Nanobody substitutions against response regulator VraR

The target is the response regulator protein VraR from Mobiluncus.

Target sequence: MRIGLVDDDGMVRRLLVDTLGREPDIDIVWDVDSGEAALEAFKSGPVEILLLDLQMPGMDGIETITEFQRRDEPPLIVVVSALTTLDKVRAAFRAGVVGFFMKEDDAGLIAQSLRRALRGELVFSPKCSQVVVARLTGLAADVAEGEEDVKSHGILSERELQVVRLVAEALENKQIASELDISVATVKKHVQSIMNKLGAKNRAGIVAEAFRAGLLQ

Starting nanobody, numbered sequentially along the chain: QVQLQESGGGLVQAGGSLRLSCTASGRTFRINAMGWFRQAPGKEREFVATVQWIGGITDYADSVKGRFTISRDNAKNTVYLQMNSLKPEDTAVYYCAAALIYLTRDPEDYNYWGQGTQVTVSS

Predicted structure:
């Protein structure tokens, strides 16, 4: 299968090229660091699958996907992302992606899933499965009434993202509770949930992992 | 990689009804929305109706609301346009279209098009 890769992180891009390029049936035709460069590379090197990071400087990931879908023969588009919100996952699937993975997902899992996508399957990381199932079955309207009702591992809710931002501003739990008009006990539950989802061992780890994932400026 | 085939056009008297069908084949798992556009002689192609393939959300042009109904049969990969209370102004070539993105009125967002079927409404 012919694959184009778009990621502004040179280390992540190199790792994916190296690990996926070991598969006997995978040909990485080009790898680039921006949506603009990807659109240009596609003109002379058409691919069957586009692997795309949503968080890039310049032309954003959703805009890039939308521009690709306007081509005469658009590739299958699969997102590989560090951390994201439910709204970004929803926007990606509304833009017609056929799959969504996290950057920490195993390269062997991604490769097998790309083979299924070529056979006509929508593919996703287990961490995104709840959102994807709701979209496919039409349950999204019934479940999407509030972000608190979505239980997808590795995806932060809007409330959890608000808490991460306030933790990065060095607010204590009492200050966060006051700012958000919720109880201190509720803040503690959010902090624990965030640590579990980010793989952070402590409060400083939340900030570090959030910056690495591009959730904070 | 998606092919579309329309049927059901023809000649009808004003106030009459027609039902258009459009069947998709090929890589139909990519389809997010299907819709209908129309083009009268000497005019630009205009949006008529669209339906989201999963969930069934619909949208209609103001000129056809209450008279036209779009529906889908996912098992047959087919979309229908039921046209009631037809007017001479509805005379056009009707095109089925499929989009890879969420439902939209913009013809530039539709990747795949049928050959068109003539609808003629006589007074």
């Amino acid at each position: 299968m012919r694959i184009g890769l778009v990621d502004d992180d040179g280390m992540v891009r190199r790792l994916l090229v190296d690990t996926l390029g070991r598969e006997p049936d995978i040909d990485i035709v080009w790898d680039v660091d921006s949506g603009e460069a990807a659109l240009e590379a596609f003109k002379s090197g058409p691919v069957e699958i586009l692997l795309l990071d949503l968080q890039m400087p310049g032309m954003d990931g959703i805009e890039t996907i939308t521009e690709f879908q306007r081509r005469d023969e658009p590739p299958l588009i699969v997102v590989v992302s560090a951390l994201t919100t439910l709204d970004k996952v929803r926007a990606a699937f509304r833009a017609g992606v056929v799959g969504f993975f996290m950057k920490e997902d195993d390269a062997g899992l991604i490769a097998q899933s790309l083979r299924r996508a070529l056979r006509g399957e929508l593919v996703f990381s287990p961490k995104c499965s709840q959102v994807v199932v709701a979209r496919l079955t039409g349950l999204a309207a019934d479940v999407a009434e509030g972000e608190e009702d979505v239980k997808s591992h590795g995806i932060l809710s809007e409330r959890e993202l608000q808490v991460v931002r306030l933790v990065a501003e060095a607010l204590e739990n009492k200050q966060i509770a006051s700012e958000l008009d919720i109880s201190v006990a509720t803040v503690k539950k959010h902090v624990q949930s965030i640590m579990n989802k980010l793989g952070a061992k402590n409060r400083a780890g939340i900030v570090a992992e959030a910056f690495r994932a591009g959730l904070l400026q | 990689q998606v092919q579309l085939q329309e049927s059901g056009g023809g000649l009808v008297q004003a106030g009459g009804s027609l039902r258009l069908s459009c069947t998709a084949s090929g890589r139909t798992f990519r389809i997010n929305a299907m819709g209908w556009f129309r083009q009268a002689p000497g005019k630009e192609r205009e949006f008529v109706a669209t339906v989201q393939w999963i969930g069934g959300i619909t949208d209609y042009a103001d000129s056809v609301k209450g008279r036209f109904t779009i529906s889908r049969d996912n098992a047959k990969n087919t979309v229908y346009l039921q046209m009631n209370s037809l007017k001479p102004e509805d005379t056009a070539v009707y095109y089925c279209a499929a989009a890879l993105i969420y439902l939209t009125r913009d013809p530039e967002d539709y990747n795949y098009w049928g050959q068109g079927t003539q609808v003629t409404v006589s007074s």

All structures and effects on binding described here are computed rather than measured.

1. Problem: Phe29, in the binder's CDR1 loop, rests against the target's Val98 and Gly120. What does F29E do? Solution: It is expected to reduce affinity sharply, and the starting design remains the running best. The mutant cannot be placed reliably on the target, probably because a charged carboxylate suits this nonpolar spot poorly.

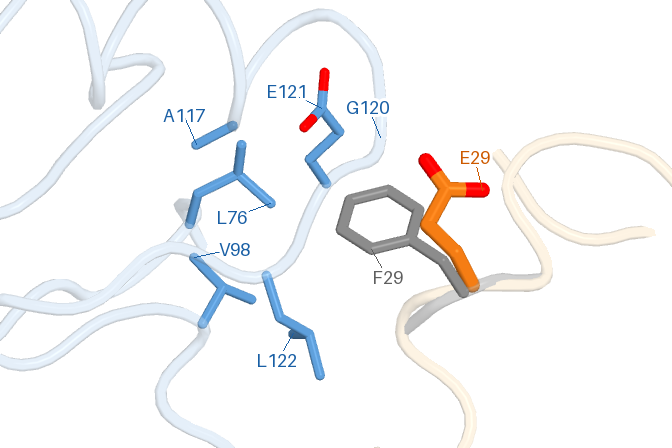
F29E, overlaid on the earlier pose near target Val98 and Gly120, with the old side chain gray, the new one orange and target residues blue. The close-ups each come from a single predicted structure, whose polar contacts are dashed; the discussion ignores those that don't recur across predictions.

2. Problem: Arg27 in CDR1 hydrogen-bonds to the backbone of target Leu118. How does R27I fare? Solution: A large reduction in affinity is expected, so Arg27 stays. No dependable binding arrangement emerges. Isoleucine is shorter and its side chain cannot donate a hydrogen bond, which may explain the loss.

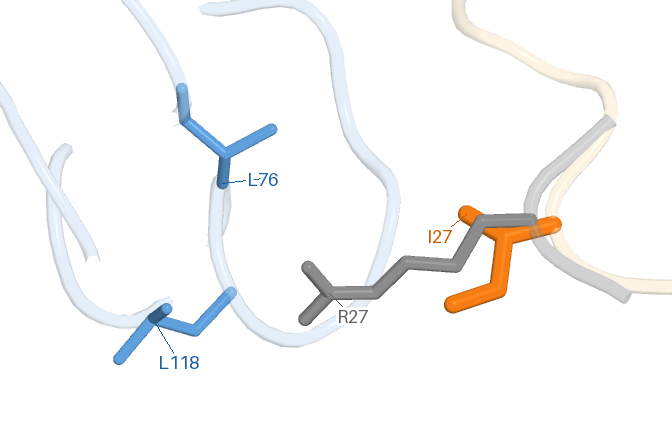
R27I beside target Leu76 and Leu118.

3. Problem: F29N puts a small, neutral amide where the binder's ring meets target Val98 and Gly120. What follows? Solution: This is expected to reduce affinity greatly and is dropped. The binding mode is again uncertain. Since glutamate and asparagine both fare badly, losing the large hydrophobic ring probably matters more than adding a charge.

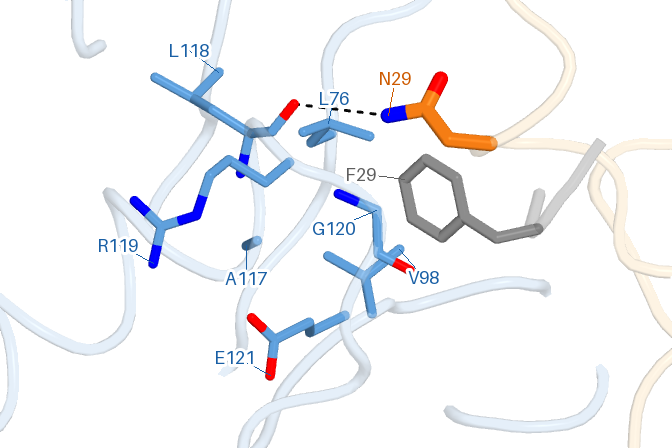
F29N near target Leu76, Val98 and Gly120.

4. Problem: Arg30 in CDR1 hydrogen-bonds to the backbone of target Pro74 and Pro75 and lies against Leu76. What comes of R30M? Solution: Expected affinity falls steeply, leaving the running best unchanged. The mutant finds no convincing position. Methionine can mimic arginine's nonpolar stem, but the tip that bonds to backbone carbonyls seems to be needed.

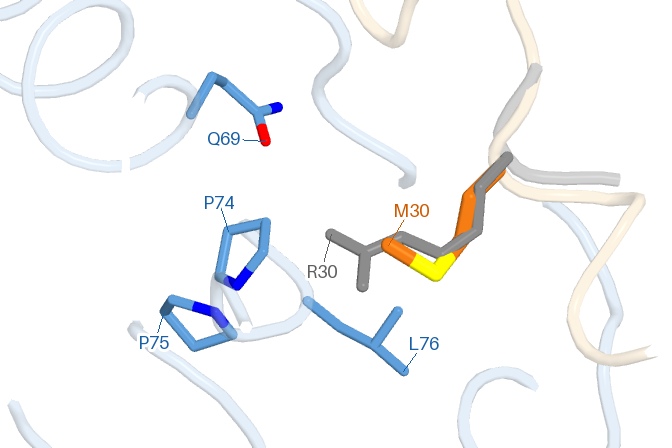
R30M with target Pro74, Pro75 and Leu76.

5. Problem: Gly55 in the binder's CDR2 has no consistent contact with the target. What is the effect of G55S? Solution: It is expected to enhance affinity, and the mutant becomes the running best. Ser55 sits against target Ala213. The small side chain probably fills a gap, and may also make the loop less flexible.

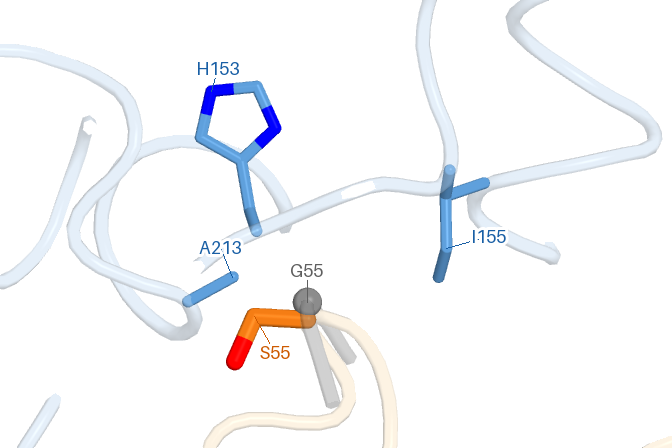
G55S near target His153, Ile155 and Ala213, with the previous binder overlaid on the new pose.

6. Problem: The binder's Met34 makes no lasting target contact, while Leu100 in CDR3 touches target Gln69 and Pro74. How does M34V+L100Y compare? Solution: The pair is expected to enhance affinity, and both substitutions join the running best. Val34 still has no regular contact, and Tyr100 keeps leucine's partners. The binder's Asn32 moves its hydrogen bond from the backbone of target Phe93 to that of Arg212, while the binder's Ser55 gains a bond to the backbone of target Ala213 and a contact with Leu215. A broader ring or a subtly reshaped CDR1 could improve the fit, but neither substitution can be credited alone.

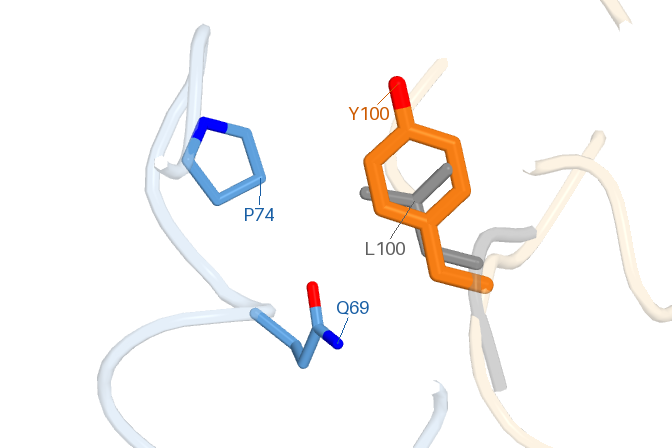
L100Y beside target Gln69 and Pro74.

7. Problem: Gln52 in CDR2 leans on target Ala213. What happens with Q52I? Solution: The substitution is expected to reduce affinity markedly and is not kept. With no trustworthy pose, the cause is unclear. Branched isoleucine may fit poorly where flexible, polar glutamine can adapt.

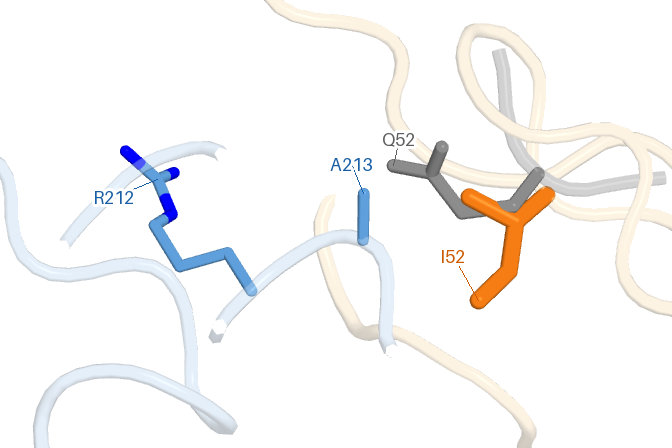
Q52I near target Arg212 and Ala213.

8. Problem: The binder's Ser55 hydrogen-bonds to the backbone of target Ala213 and nestles against Ala213 and Leu215. What does adding a methyl group through S55T do? Solution: Much lower affinity is expected, so serine stays. Thr55 only grazes target Thr137. The binder also loses the hydrogen bonds from Phe29 and Asn32 to target Arg212, and the contact of its Gln52 with target Ala213. The site seems to have room for serine but not for a branched side chain.

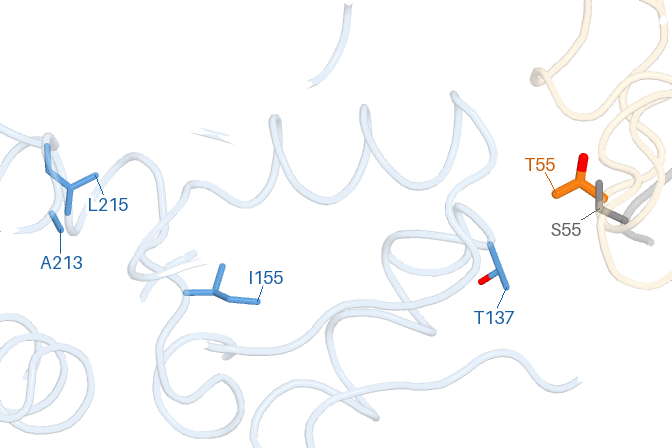
S55T with target Thr137, Ala213 and Leu215.

9. Problem: Asp109 in CDR3 forms a salt bridge with target Arg70. How does D109M turn out? Solution: It is expected to reduce affinity substantially and is set aside. Met109 lies along target Thr66, Gln69 and Arg70, but the salt bridge is gone, as are the hydrogen bonds from binder Arg30 to target Gln69 and from binder Asn32 to target Arg212. Nonpolar contact apparently cannot replace this charge pair.

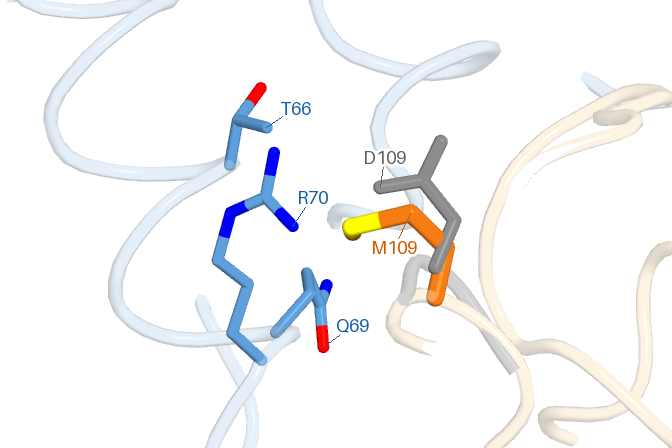
D109M beside target Thr66, Gln69 and Arg70.

10. Problem: Tyr102 in CDR3 shares a backbone-to-backbone hydrogen bond with target Arg94 and touches Arg94, Ala213 and Gly214. What does Y102R bring? Solution: Affinity is expected to drop heavily, and the running best stands. Arg102 keeps the backbone bond, adds bonds to the backbone of target Phe93 and Val97, and touches Phe93, Arg94 and Gly96. The pose shifts: binder Asn111 gains a bond to the backbone of target Arg71, but CDR1 loses its bonds to target Arg212 and Gln69. The tyrosine ring probably helps hold an orientation that serves the wider interface.

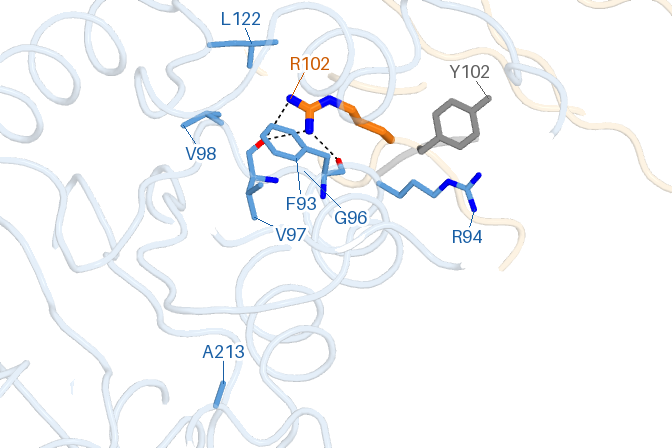
Y102R among target Phe93, Arg94, Val97 and Ala213.

11. Problem: Ala33 in CDR1 has no persistent target contact. What results from A33S? Solution: Enhanced affinity is expected, making this mutant the running best. Ser33 has no persistent contact either, so the contacts do not explain the gain. Its hydroxyl might steady the loop.

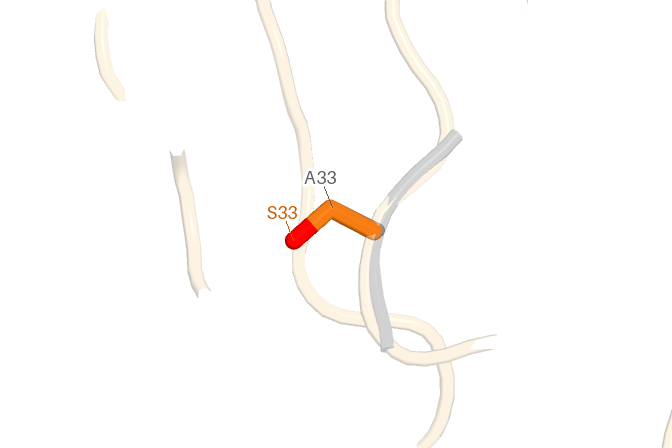
A33S, with no target residue close enough to be drawn.

12. Problem: The binder's Asp109 pairs with target Arg70, and its Asn111 hydrogen-bonds to the backbone of target Gln69. What about D109W+N111Q? Solution: Together they are expected to reduce affinity severely, and neither is kept. The complex cannot be modelled with confidence. Losing the charge at 109 is a likely cause, as with methionine, though tryptophan's bulk or the longer amide could contribute.

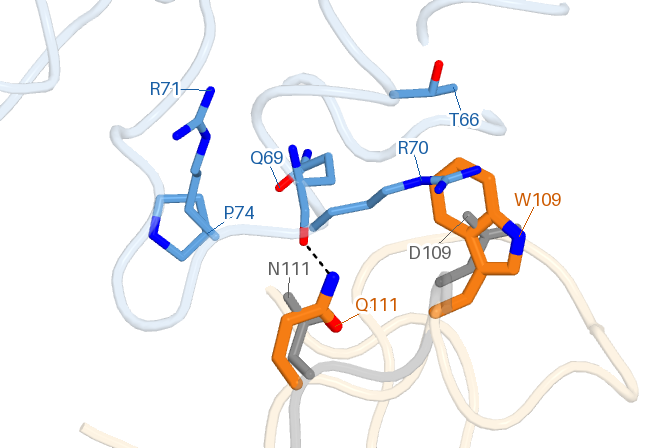
D109W+N111Q near target Gln69, Arg70 and Arg71.

13. Problem: Ile54 in CDR2 fits against target Leu198 and Ala213. How does the swap to its isomer, I54L, fare? Solution: A large loss of affinity is expected, so isoleucine remains. Leu54 merely brushes target Ile155, Lys197, Leu198 and Glu209, and binder Asn32 loses its bond to target Arg212. Both side chains are hydrophobic, so shape probably makes the difference.

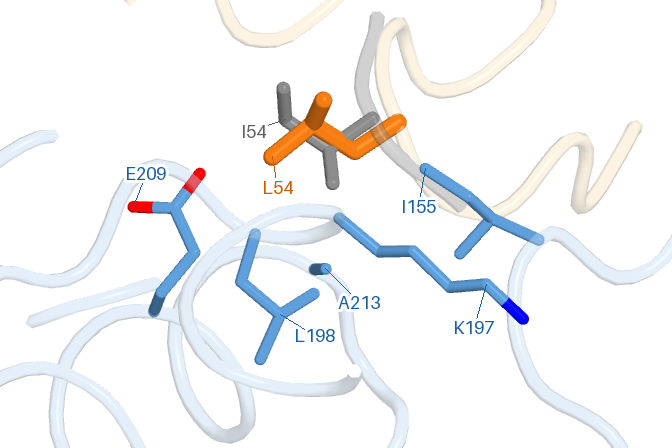
I54L with target Ile155, Leu198 and Ala213.

14. Problem: The binder's Ser55 contacts target Ala213 and Leu215, and its Tyr102 contacts target Arg94, Ala213 and Gly214. What does S55T+Y102N do? Solution: The combination is expected to reduce affinity strongly and is discarded. No reliable pose is found. S55T was damaging alone and may be enough to explain this, leaving the effect of Y102N unknown.

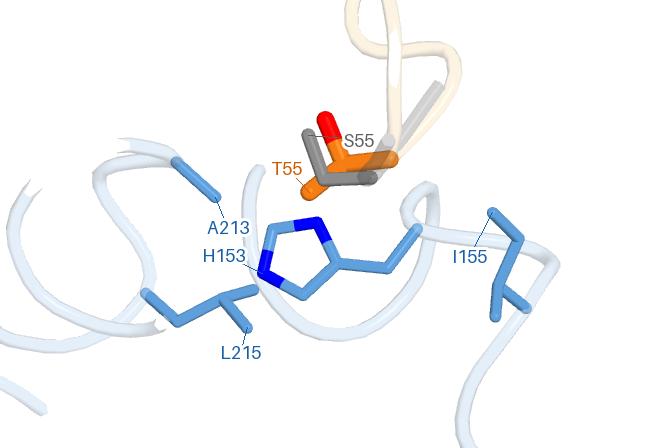
S55T near target His153, Ala213 and Leu215.

15. Problem: Asp106 in CDR3 makes a salt bridge with target Arg70. What is the effect of D106Y? Solution: It is expected to leave affinity about the same, and the running best is retained. Tyr106 makes no stable contact, and binder Glu108 also loses its bridge to target Arg70. These bridges appear dispensable, perhaps because the binder's Asp109 still supplies a countercharge.

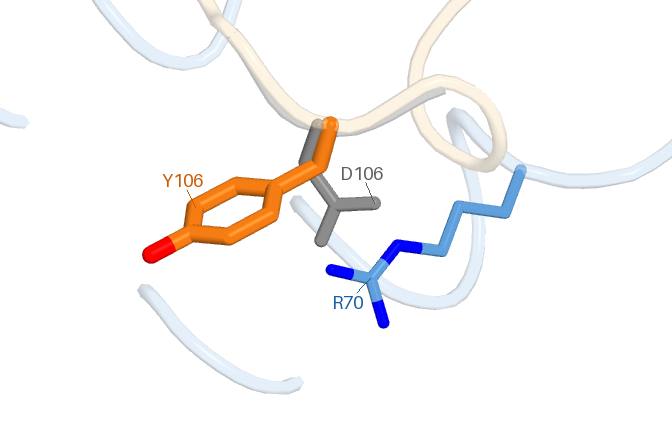
D106Y beside target Arg70.

The best design overall carries A33S+M34V+G55S+L100Y, which together are expected to enhance affinity greatly over the start.

Final sequence: QVQLQESGGGLVQAGGSLRLSCTASGRTFRINSVGWFRQAPGKEREFVATVQWISGITDYADSVKGRFTISRDNAKNTVYLQMNSLKPEDTAVYYCAAAYIYLTRDPEDYNYWGQGTQVTVSS

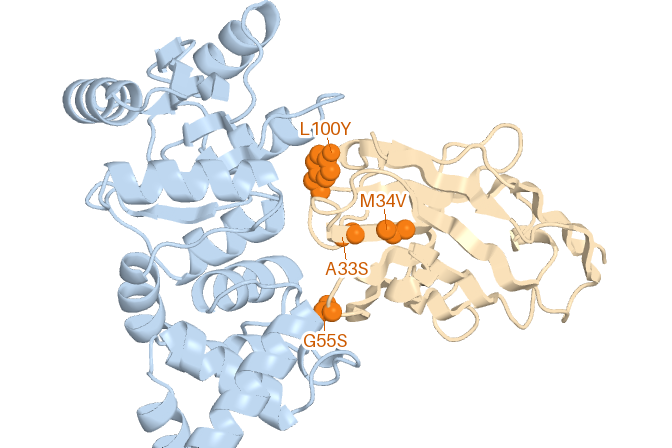
The whole final complex, with the target pale blue, the binder pale orange and the side chains that differ from the start as orange spheres.

What does this target want from a binder? In CDR1, the predictions favor a hydrophobic ring at 29, against target Gly120, and arginine at 30, bonding to the backbone of target Pro74 and Pro75. Arginine is also preferred at 27 in the starting design, although it is not among the final contacts. In CDR2, they favor a close fit around target Ala213, with glutamine at 52, isoleucine at 54 and a small, unbranched serine at 55.

In CDR3, the predictions favor tyrosine at 102, spanning target Arg94 and Ala213, and an acid at 109, facing target Arg70, while 106 is more tolerant. The binder's Tyr100 and Val34 are supported only as a pair, and its Ser33 seems to help indirectly. The changes to avoid are polar residues at 29, nonpolar replacements for the arginines, altered branching in CDR2, arginine at 102 and loss of the charge at 109.